Substitutions in a helical minibinder against a bacterial DUF3291 protein

The starting design is a three-helix minibinder of 69 residues, set against a largely helical face of a bacterial DUF3291 domain-containing protein.

Target sequence: MSYISITGLKPKGIIGFFRFWRFAIPSFEQAKKAKGIQFCEVKRIQGHQCTLTVWESRDAMLDFMRSGVHLKAMKSFRRIATGRTFGYESESIPTWAEAFKLLQEKGKYY

Starting design: SARDRLIGEILDEGAALLREAIRRGELVPDVAAELLEAVRQFLETVREQTSSPDLIRMAEQLVADVAAQ

Here is the predicted structure of the unmutated complex.
């Protein structure tokens, strides 16, 4: 049983795009090295910068989310993007089509 | 590398966004100045994240294209 985290952010214009990726590239690289990470991909879908991560447990995901690097990135993202997130437990990794659908239907804005 | 592929995709999309913003006349002076600062900071991230001369040159060209506005 793994914990699936799906995030989708839409940067605010061209300035938001570069400000988002200034922080998102290092954050994504740190996620690949995080304790308990099992899978980490990004995909751009319909203007949304989407991230799919799979963790050994919800606690492993929360430990990463609370890290200083990720927390600083999230504060920056709120000013430069609108975003939704959805997490759930599963034994299988969703396809991107399934993940994006879950994000649209159940994602919570932050 | 997967990181280099991601950086390349971001640079391609950023260049396309810039081209469209120029075509639409959206880069008025205040916006262009703010964009230049954002792309310069992004260039620093590219330099920190890759040693690929091609990717760094692409990012440098993007800064130059914004600066020319």
């Amino acid at each position: 049983m793994s914990y699936i985290s799906i995030t989708g952010l839409k940067p605010k214009g061209i300035i938001g795009f570069f400000r988002f990726w200034r922080f998102a590239i290092p954050s994504f690289e740190q996620a690949k090295k995080a304790k308990g990470i099992q899978f980490c991909e990004v995909k751009r879908i319909q203007g949304h910068q989407c991230t799919l991560t799979v963790w050994e447990s919800r606690d492993a995901m929360l430990d990463f989310m609370r890290s200083g690097v990720h927390l600083k990135a999230m504060k920056s993202f709120r000013r430069i993007a609108t975003g939704r997130t959805f997490g759930y437990e599963s034994e299988s990794i969703p396809t991107w089509a399934e993940a994006f659908k879950l994000l649209q239907e159940k994602g919570k804005y932050y | 590398s997967a990181r280099d592929r991601l950086i390349g995709e971001i640079l391609d999309e950023g260049a396309a966004l810039l081209r469209e913003a120029i075509r639409r006349g959206e880069l008025v002076p205040d916006v262009a100045a703010e964009l230049l600062e954002a792309v310069r900071q992004f260039l620093e991230t590219v330099r920190e994240q890759t040693s690929s001369p091609d990717l760094i040159r692409m990012a440098e060209q993007l800064v130059a294209d914004v600066a020319a506005q």

The binder's first two helices make most of the interface. Leu6, Ile10, Leu17 and Leu18 of helix 1, Leu35, Val39 and Phe42 of helix 2, and Leu62 of helix 3 cover a hydrophobic patch that includes the target's Ile14, Ile15, Phe17, Phe18, Trp21, Ile25 and Phe28. Around it, the binder forms salt bridges with target Arg19, Glu29 and Arg44. All structures and binding changes described here are computational predictions, not observations. Each step alters the baseline, the best design so far, and is compared with it.

Q: Glu13 in helix 1 lies against target Phe17 and forms a salt bridge with target Arg44. What does E13R do?

A: It is predicted to strengthen binding and joins the baseline. Arg13 still touches target Phe17, but now puts a positive charge near target Arg44. The contacts do not explain the gain.

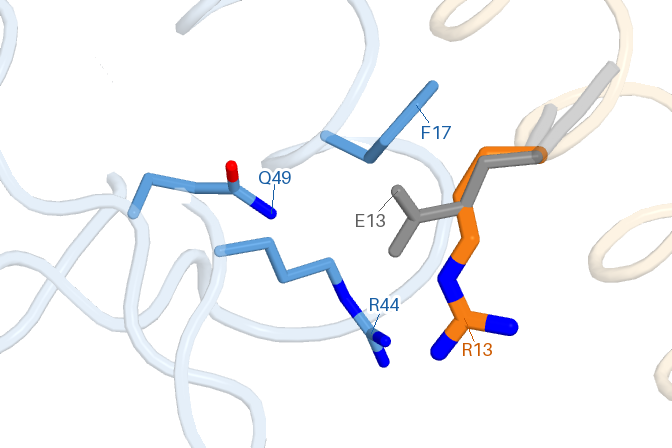
E13R with target Phe17, Arg44 and Gln49, showing the old side chain in gray, the new one in orange and target residues in blue. In every panel, a dashed line is a polar contact in that particular model; a bond that most other predictions lack is treated as absent in the text.

Q: Ile10 touches target Phe17, Trp21 and Ile25, Ala21 grazes target Ile14, Phe42 meets target Phe18, Trp21 and Ile25, and Gln49 reaches target Ile25. How does I10V/A21G/F42Y/Q49M fare?

A: It scores about level with the baseline and is not kept. Val10 loses target Ile25, Gly21 has no lasting contact, and Met49 adds target Pro26 and Glu29. Tyr42 keeps the same partners, probably because the aromatic ring is preserved.

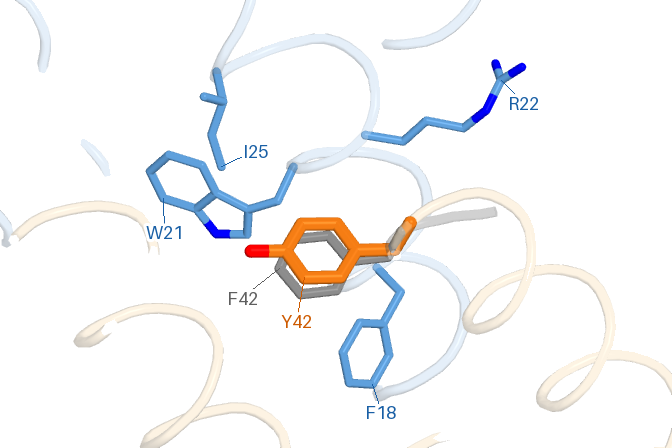
F42Y with target Phe18, Trp21, Arg22 and Ile25.

Q: What follows from G14E/L17I/A38G/Q41M? Gly14 and Ala38 skim the surface around target Phe18, Leu17 covers target Ile14 and Phe17, and Gln41 rests on target Arg22.

A: The variant is predicted to bind far worse, and the model cannot place it reliably. Glutamate at position 14 may force bulk and charge against the target's aromatic rings, though no substitution is tested separately.

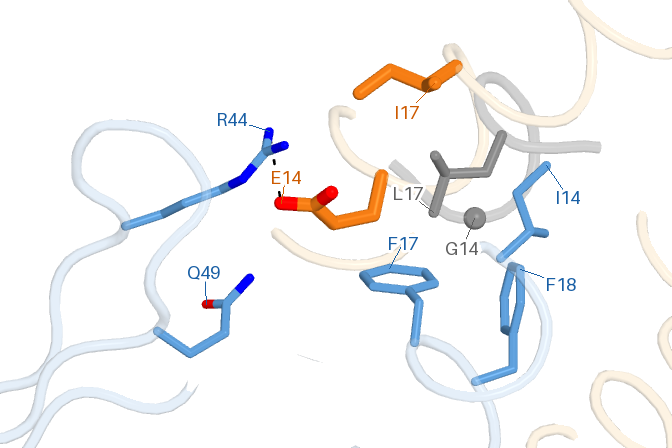
G14E and L17I with target Ile14, Phe17, Phe18, Arg44 and Gln49.

Q: Leu6 contacts target Trp21 and Phe28, Ile10 spans target Phe17, Trp21 and Ile25, Leu18 meets target Ile14, and Val31 brushes target Ile15. What about L6R/I10V/L18A/V31F?

A: The set is predicted to be neutral, so the baseline stands. Arg6 keeps both contacts and adds a salt bridge to target Glu29, while Phe31 covers target Ile14 and Ile15. Val10 and Ala18 make less contact than their predecessors, so gains and losses may cancel.

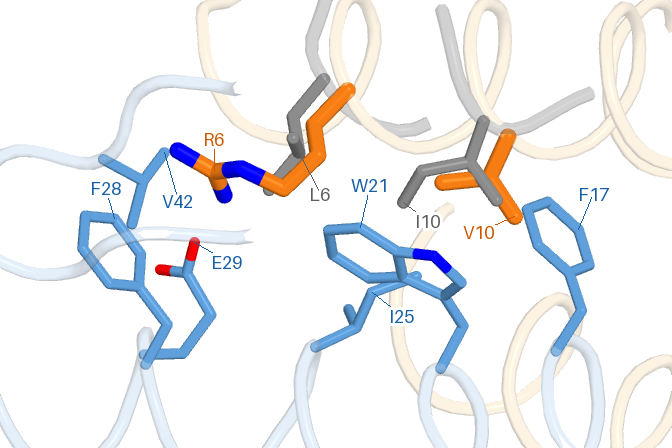
L6R and I10V with target Phe17, Trp21, Ile25, Phe28, Glu29 and Val42.

Q: How does G14S/L18R/V31A/V39I compare? Gly14 lightly touches target Phe17 and Phe18, Leu18 rests on target Ile14, Val31 grazes target Ile15, and Val39 meets target Phe18.

A: Predicted binding is about the same, and nothing is carried forward. Ser14 settles against target Phe18 and the other three keep their partners. Position 14 seems to have room for a small side chain.

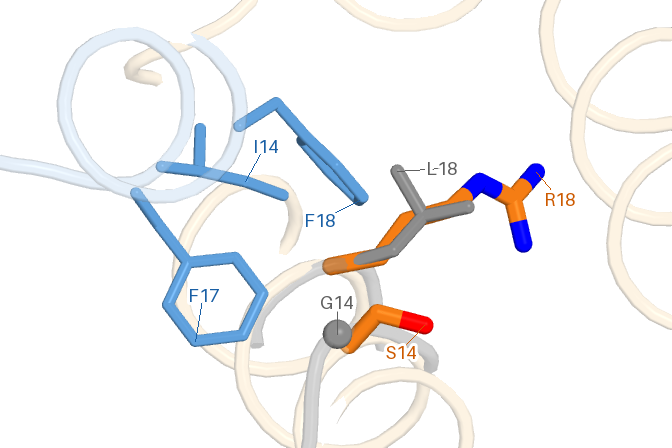
G14S and L18R with target Ile14, Phe17 and Phe18.

Q: Leu6, Ile10 and Leu17 line the patch from target Phe28 to Ile14. Thr45 touches target Arg22 and Ile25 and hydrogen-bonds to that arginine's backbone. What does L6I/I10L/L17R/T45Y do?

A: It scores below the baseline. Leu10 and Arg17 retain their partners, but Ile6 trades target Trp21 and Phe28 for Ile25, and Tyr45 loses the hydrogen bond. Binder Arg3, Gln41 and Gln49 also lose packing, suggesting that the new shapes together disturb the fit.

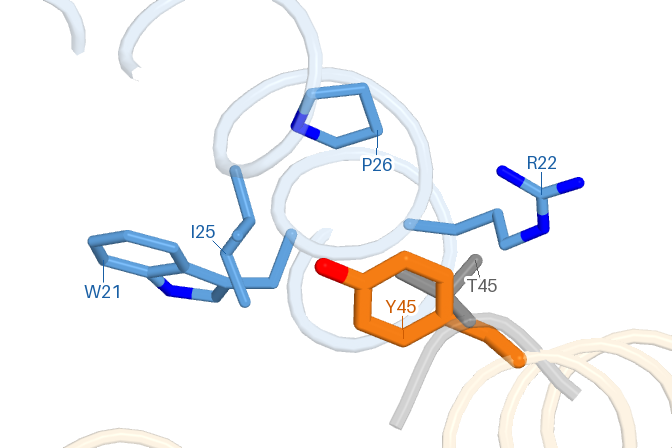
T45Y with target Trp21, Arg22, Ile25 and Pro26.

Q: Leu35 in helix 2 sits against target Ile14, Ile15 and Phe18. What is the effect of L35M?

A: It is predicted to be neutral and is not adopted. Met35 holds the target's two isoleucines but loses its Phe18. A flexible hydrophobic chain of similar size appears to serve about as well.

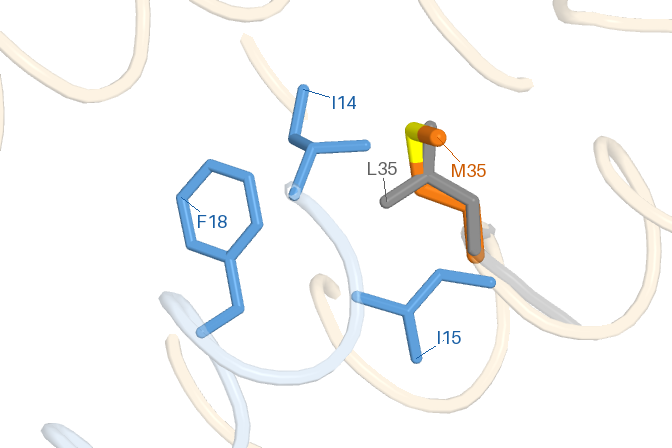
L35M with target Ile14, Ile15 and Phe18.

Q: Ile10 lies across target Phe17, Trp21 and Ile25. What happens with I10Y?

A: This substitution is predicted to weaken binding greatly. Tyr10 still meets the two aromatic residues but loses target Ile25. Its long, rigid, polar-tipped side chain probably fits poorly at this close approach between the proteins.

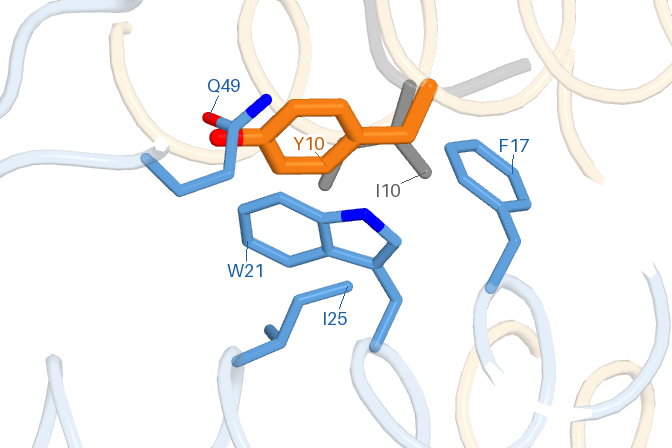
I10Y with target Phe17, Trp21, Ile25 and Gln49.

Q: In the baseline, Glu9 has no stable contact, Ile10 meets target Phe17, Trp21 and Ile25, and Leu17 covers target Ile14 and Phe17. Glu34 touches target Ile15 and forms a salt bridge with target Arg19. What does E9Q/I10P/L17Q/E34R bring?

A: It is predicted to bind better and becomes the baseline. Gln9 stays unengaged, Gln17 keeps both partners, and Arg34 retains target Ile15 while facing the like charge of target Arg19. Pro10 touches target Phe17 and Trp21, leaving target Ile25 to binder Leu6 and Ile7. Proline usually strains a helix, but here its compact ring may let helix 1 settle differently. This step cannot divide the credit among the four.

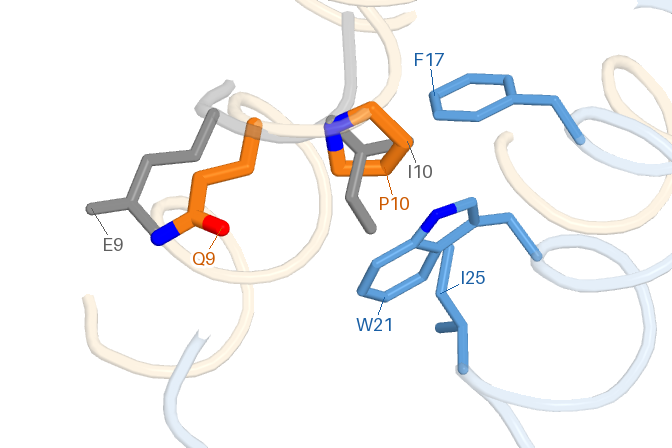
I10P and E9Q with target Phe17, Trp21 and Ile25.

Q: Arg34 now touches target Ile15, close to target Arg19. What does the charge reversal R34D do?

A: It scores about the same, and Arg34 stays. Asp34 only brushes those two residues. Relief from repulsion may offset lost packing, or charge here may matter little.

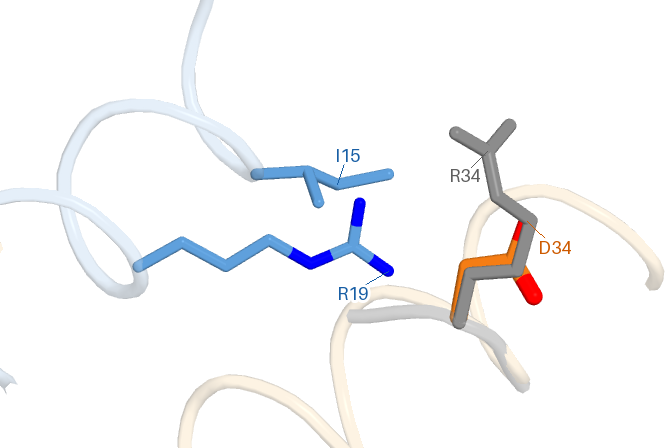
R34D with target Ile15 and Arg19.

Q: Arg3 forms a salt bridge with target Glu29, Pro10 meets target Phe17 and Trp21, Arg13 meets target Phe17 and Arg44, and Gln17 meets target Ile14 and Phe17. How does R3I/P10A/R13L/Q17V fare?

A: By the model, it is less likely to bind. Ile3 touches target Ile25, Phe28 and Glu29 without the salt bridge, and both Ala10 and Val17 let go of target Phe17. Either kind of loss could contribute.

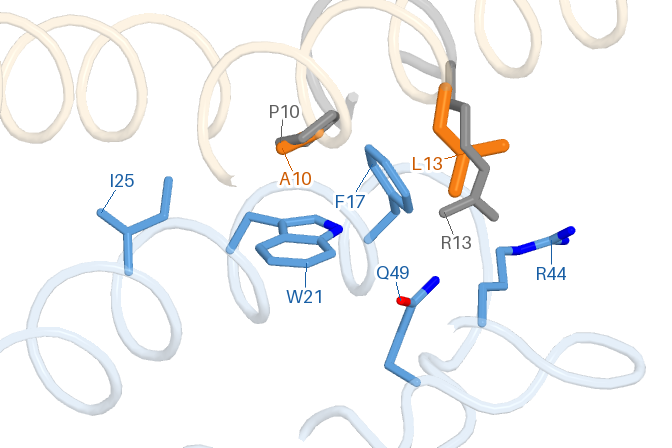
R13L and P10A with target Phe17, Trp21, Ile25, Arg44 and Gln49.

Q: What about P10L alone, replacing the ring that rests on target Phe17 and Trp21?

A: It is predicted to be deleterious. Leu10 keeps both partners and adds target Ile25, but binder Leu6 loses target Ile25 and Phe28. Proline may suit this site better because it leaves room for Leu6 to pack.

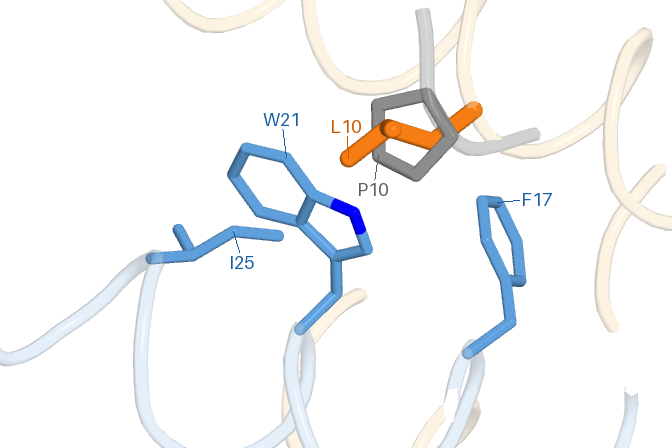
P10L with target Phe17, Trp21 and Ile25.

Q: Arg3 pairs with target Glu29, Leu6 covers target Trp21, Ile25 and Phe28, Ile7 touches target Ile25, and Leu18 touches target Ile14. What does R3H/L6I/I7V/L18A do?

A: It scores far below the baseline, with no dependable binding arrangement. Shortening or reshaping four contact residues together plausibly undermines the packing of helix 1, but their separate effects are unknown.

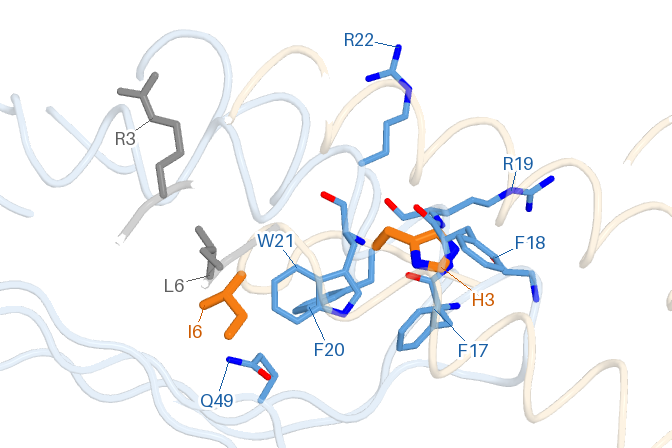
L6I and R3H, laid onto the earlier design's pose, with target Ile15, Phe17, Phe18, Arg19, Phe20, Trp21, Arg22 and Gln49.

Q: What comes of L6Q/P10A/Q17L/T45A? Leu6, Pro10 and Gln17 together cover target Ile14, Phe17, Trp21, Ile25 and Phe28. Thr45 touches target Pro26 and hydrogen-bonds to the backbone of target Arg22.

A: Binding is predicted to weaken sharply. Gln6 retains only target Phe28, Ala10 only target Trp21, and Ala45 lacks the hydroxyl for the hydrogen bond. Leu17 keeps its partners, so the other three are the likelier causes.

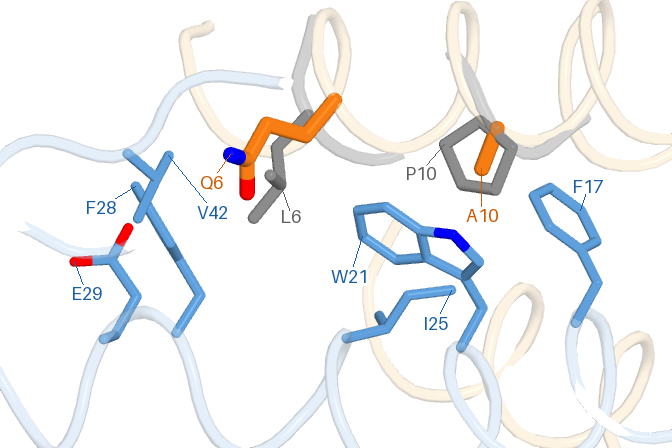
L6Q and P10A with target Phe17, Trp21, Ile25, Phe28, Glu29 and Val42.

Q: Pro10 rests on target Phe17 and Trp21, Arg13 on target Phe17 and Arg44, Arg34 on target Ile15, and Gln49 on target Ile25 and Pro26. How does P10I/R13Q/R34E/Q49M compare?

A: It is predicted to bind worse, although Glu34 restores the salt bridge to target Arg19. Gln13 loses target Arg44, and Met49 exchanges target Pro26 for Glu29. Ile10 reaches target Ile25 while binder Leu6 and Ile7 lose it, which echoes P10L and may reflect similar crowding.

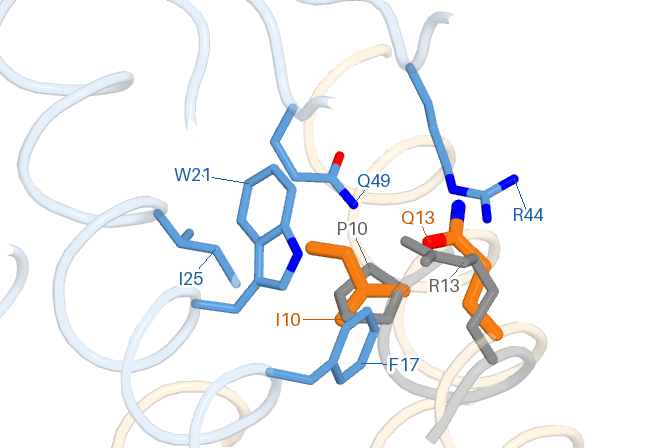
P10I and R13Q with target Phe17, Trp21, Ile25, Arg44 and Gln49.

Q: Phe42 in helix 2 nestles against target Phe18 and Trp21. What is the effect of F42Q?

A: The model makes this variant far less likely to bind and finds no convincing placement for it. A polar amide is probably a poor replacement for a hydrophobic side chain beside two aromatic residues.

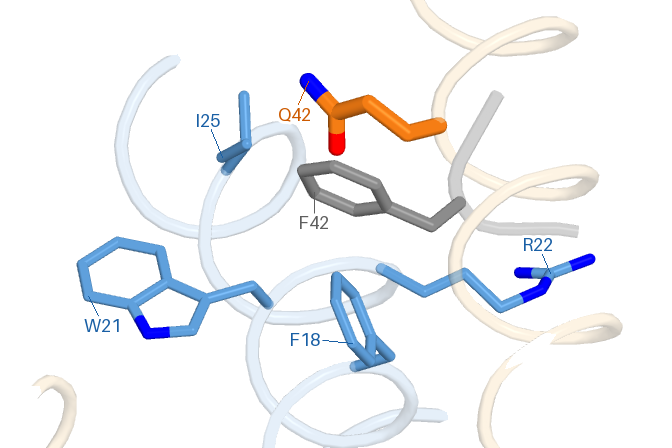
F42Q, laid onto the earlier design's pose, with target Phe18, Trp21, Arg22 and Ile25.

Q: Leu6 covers target Trp21, Ile25 and Phe28, Ala21 and Val31 graze target Ile14 and Ile15 respectively, and Gln41 hydrogen-bonds to target Arg22. What does L6K/A21T/V31I/Q41E do?

A: It scores below the baseline, and the binder shifts. Lys6 leaves the patch for a salt bridge with target Glu41, the binder's own Glu41 pairs with target Arg22, and Arg3 loses target Glu29. The new charge pairs apparently do not repay what is lost.

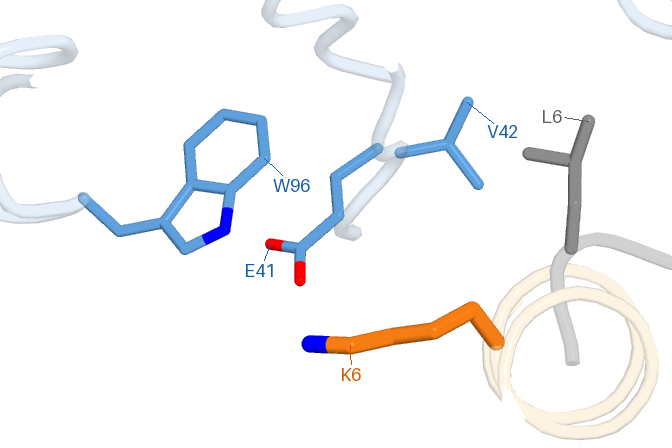
L6K, with the old binder laid onto the new pose, beside target Glu41, Val42 and Trp96.

Q: How does F42L fare, replacing the ring that meets target Phe18 and Trp21?

A: It is predicted to be neutral, and Phe42 remains. Leu42 keeps both partners and adds target Arg22, while binder Pro10 loses target Phe17. Set beside F42Q, this suggests that hydrophobic character matters more here than aromaticity.

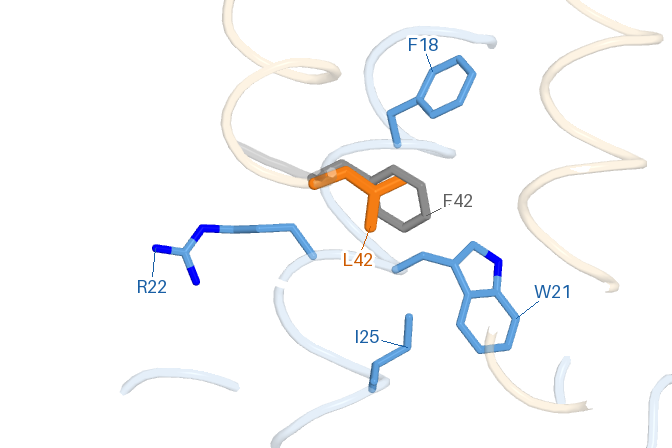
F42L with target Phe18, Trp21, Arg22 and Ile25.

Q: Leu6 touches target Trp21, Ile25 and Phe28, Arg34 meets target Ile15, Phe42 meets target Phe18 and Trp21, and Gln49 reaches target Ile25 and Pro26. What follows from L6Q/R34H/F42M/Q49E?

A: It is predicted to bind far worse, in a different orientation. Gln6 has no lasting contact, His34 hydrogen-bonds to the backbone of target Val42, Met42 moves to target Phe17, and Glu49 grazes target Ile14. Both variants containing L6Q score very poorly, which implicates that substitution without isolating it.

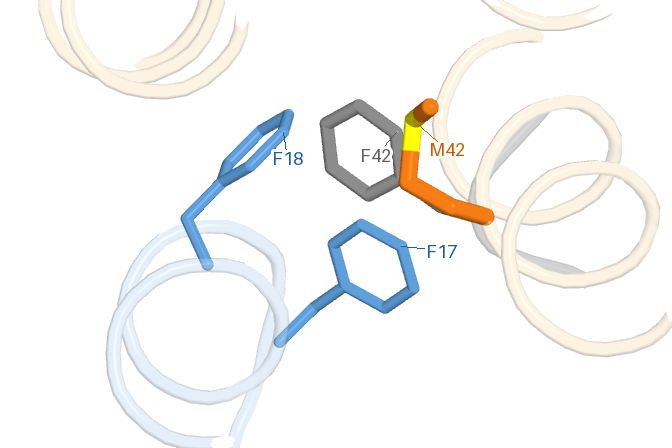
F42M, with the old binder laid onto the new pose, beside target Phe17 and Phe18.

The best design overall carries E9Q/I10P/E13R/L17Q/E34R. It is predicted to bind better than the starting design, and its interface is modelled with confidence.

Final design: SARDRLIGQPLDRGAAQLREAIRRGELVPDVAARLLEAVRQFLETVREQTSSPDLIRMAEQLVADVAAQ

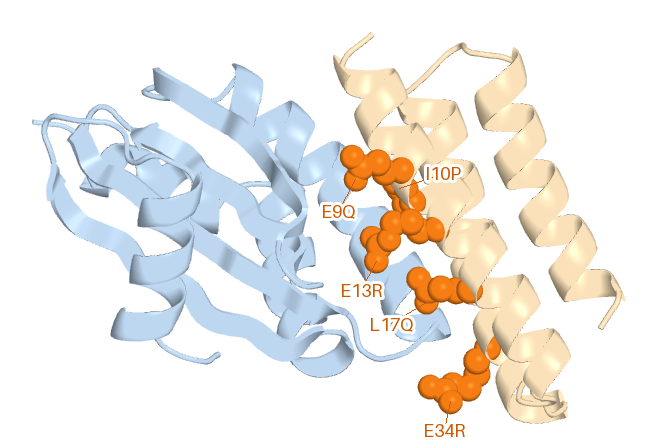
The final complex, with the target in pale blue, the binder in pale orange and side chains that differ from the start as orange spheres.

Q: What does this target want from a binder?

A: The predictions favor well-fitted hydrophobic cover over target Phe17, Phe18, Trp21, Ile25 and Phe28. The clearest evidence concerns binder positions 10 and 42. Position 10 favors a compact residue: proline scores above leucine, and isoleucine far above tyrosine, while the smaller alanine appears only in lower-scoring combinations. Position 42 favors a hydrophobic side chain such as phenylalanine or leucine, and glutamine is best avoided.

Around them, the favored design keeps Leu6 and Ile7 against target Ile25, and Leu35, Val39 and Leu62 against target Phe18. Arginine at position 6 is tolerated in a variant that preserves its packing, whereas combinations with glutamine, isoleucine or lysine there score lower. Combined substitutions also point, less firmly, toward a small residue at position 14, Arg3 paired with target Glu29, and Thr45 hydrogen-bonded to the backbone of target Arg22.

At the rim, the predictions do not require opposite charges facing target Arg19 or Arg44, and position 13 even favors arginine over glutamate. They argue against gaining salt bridges at the expense of the central hydrophobic fit.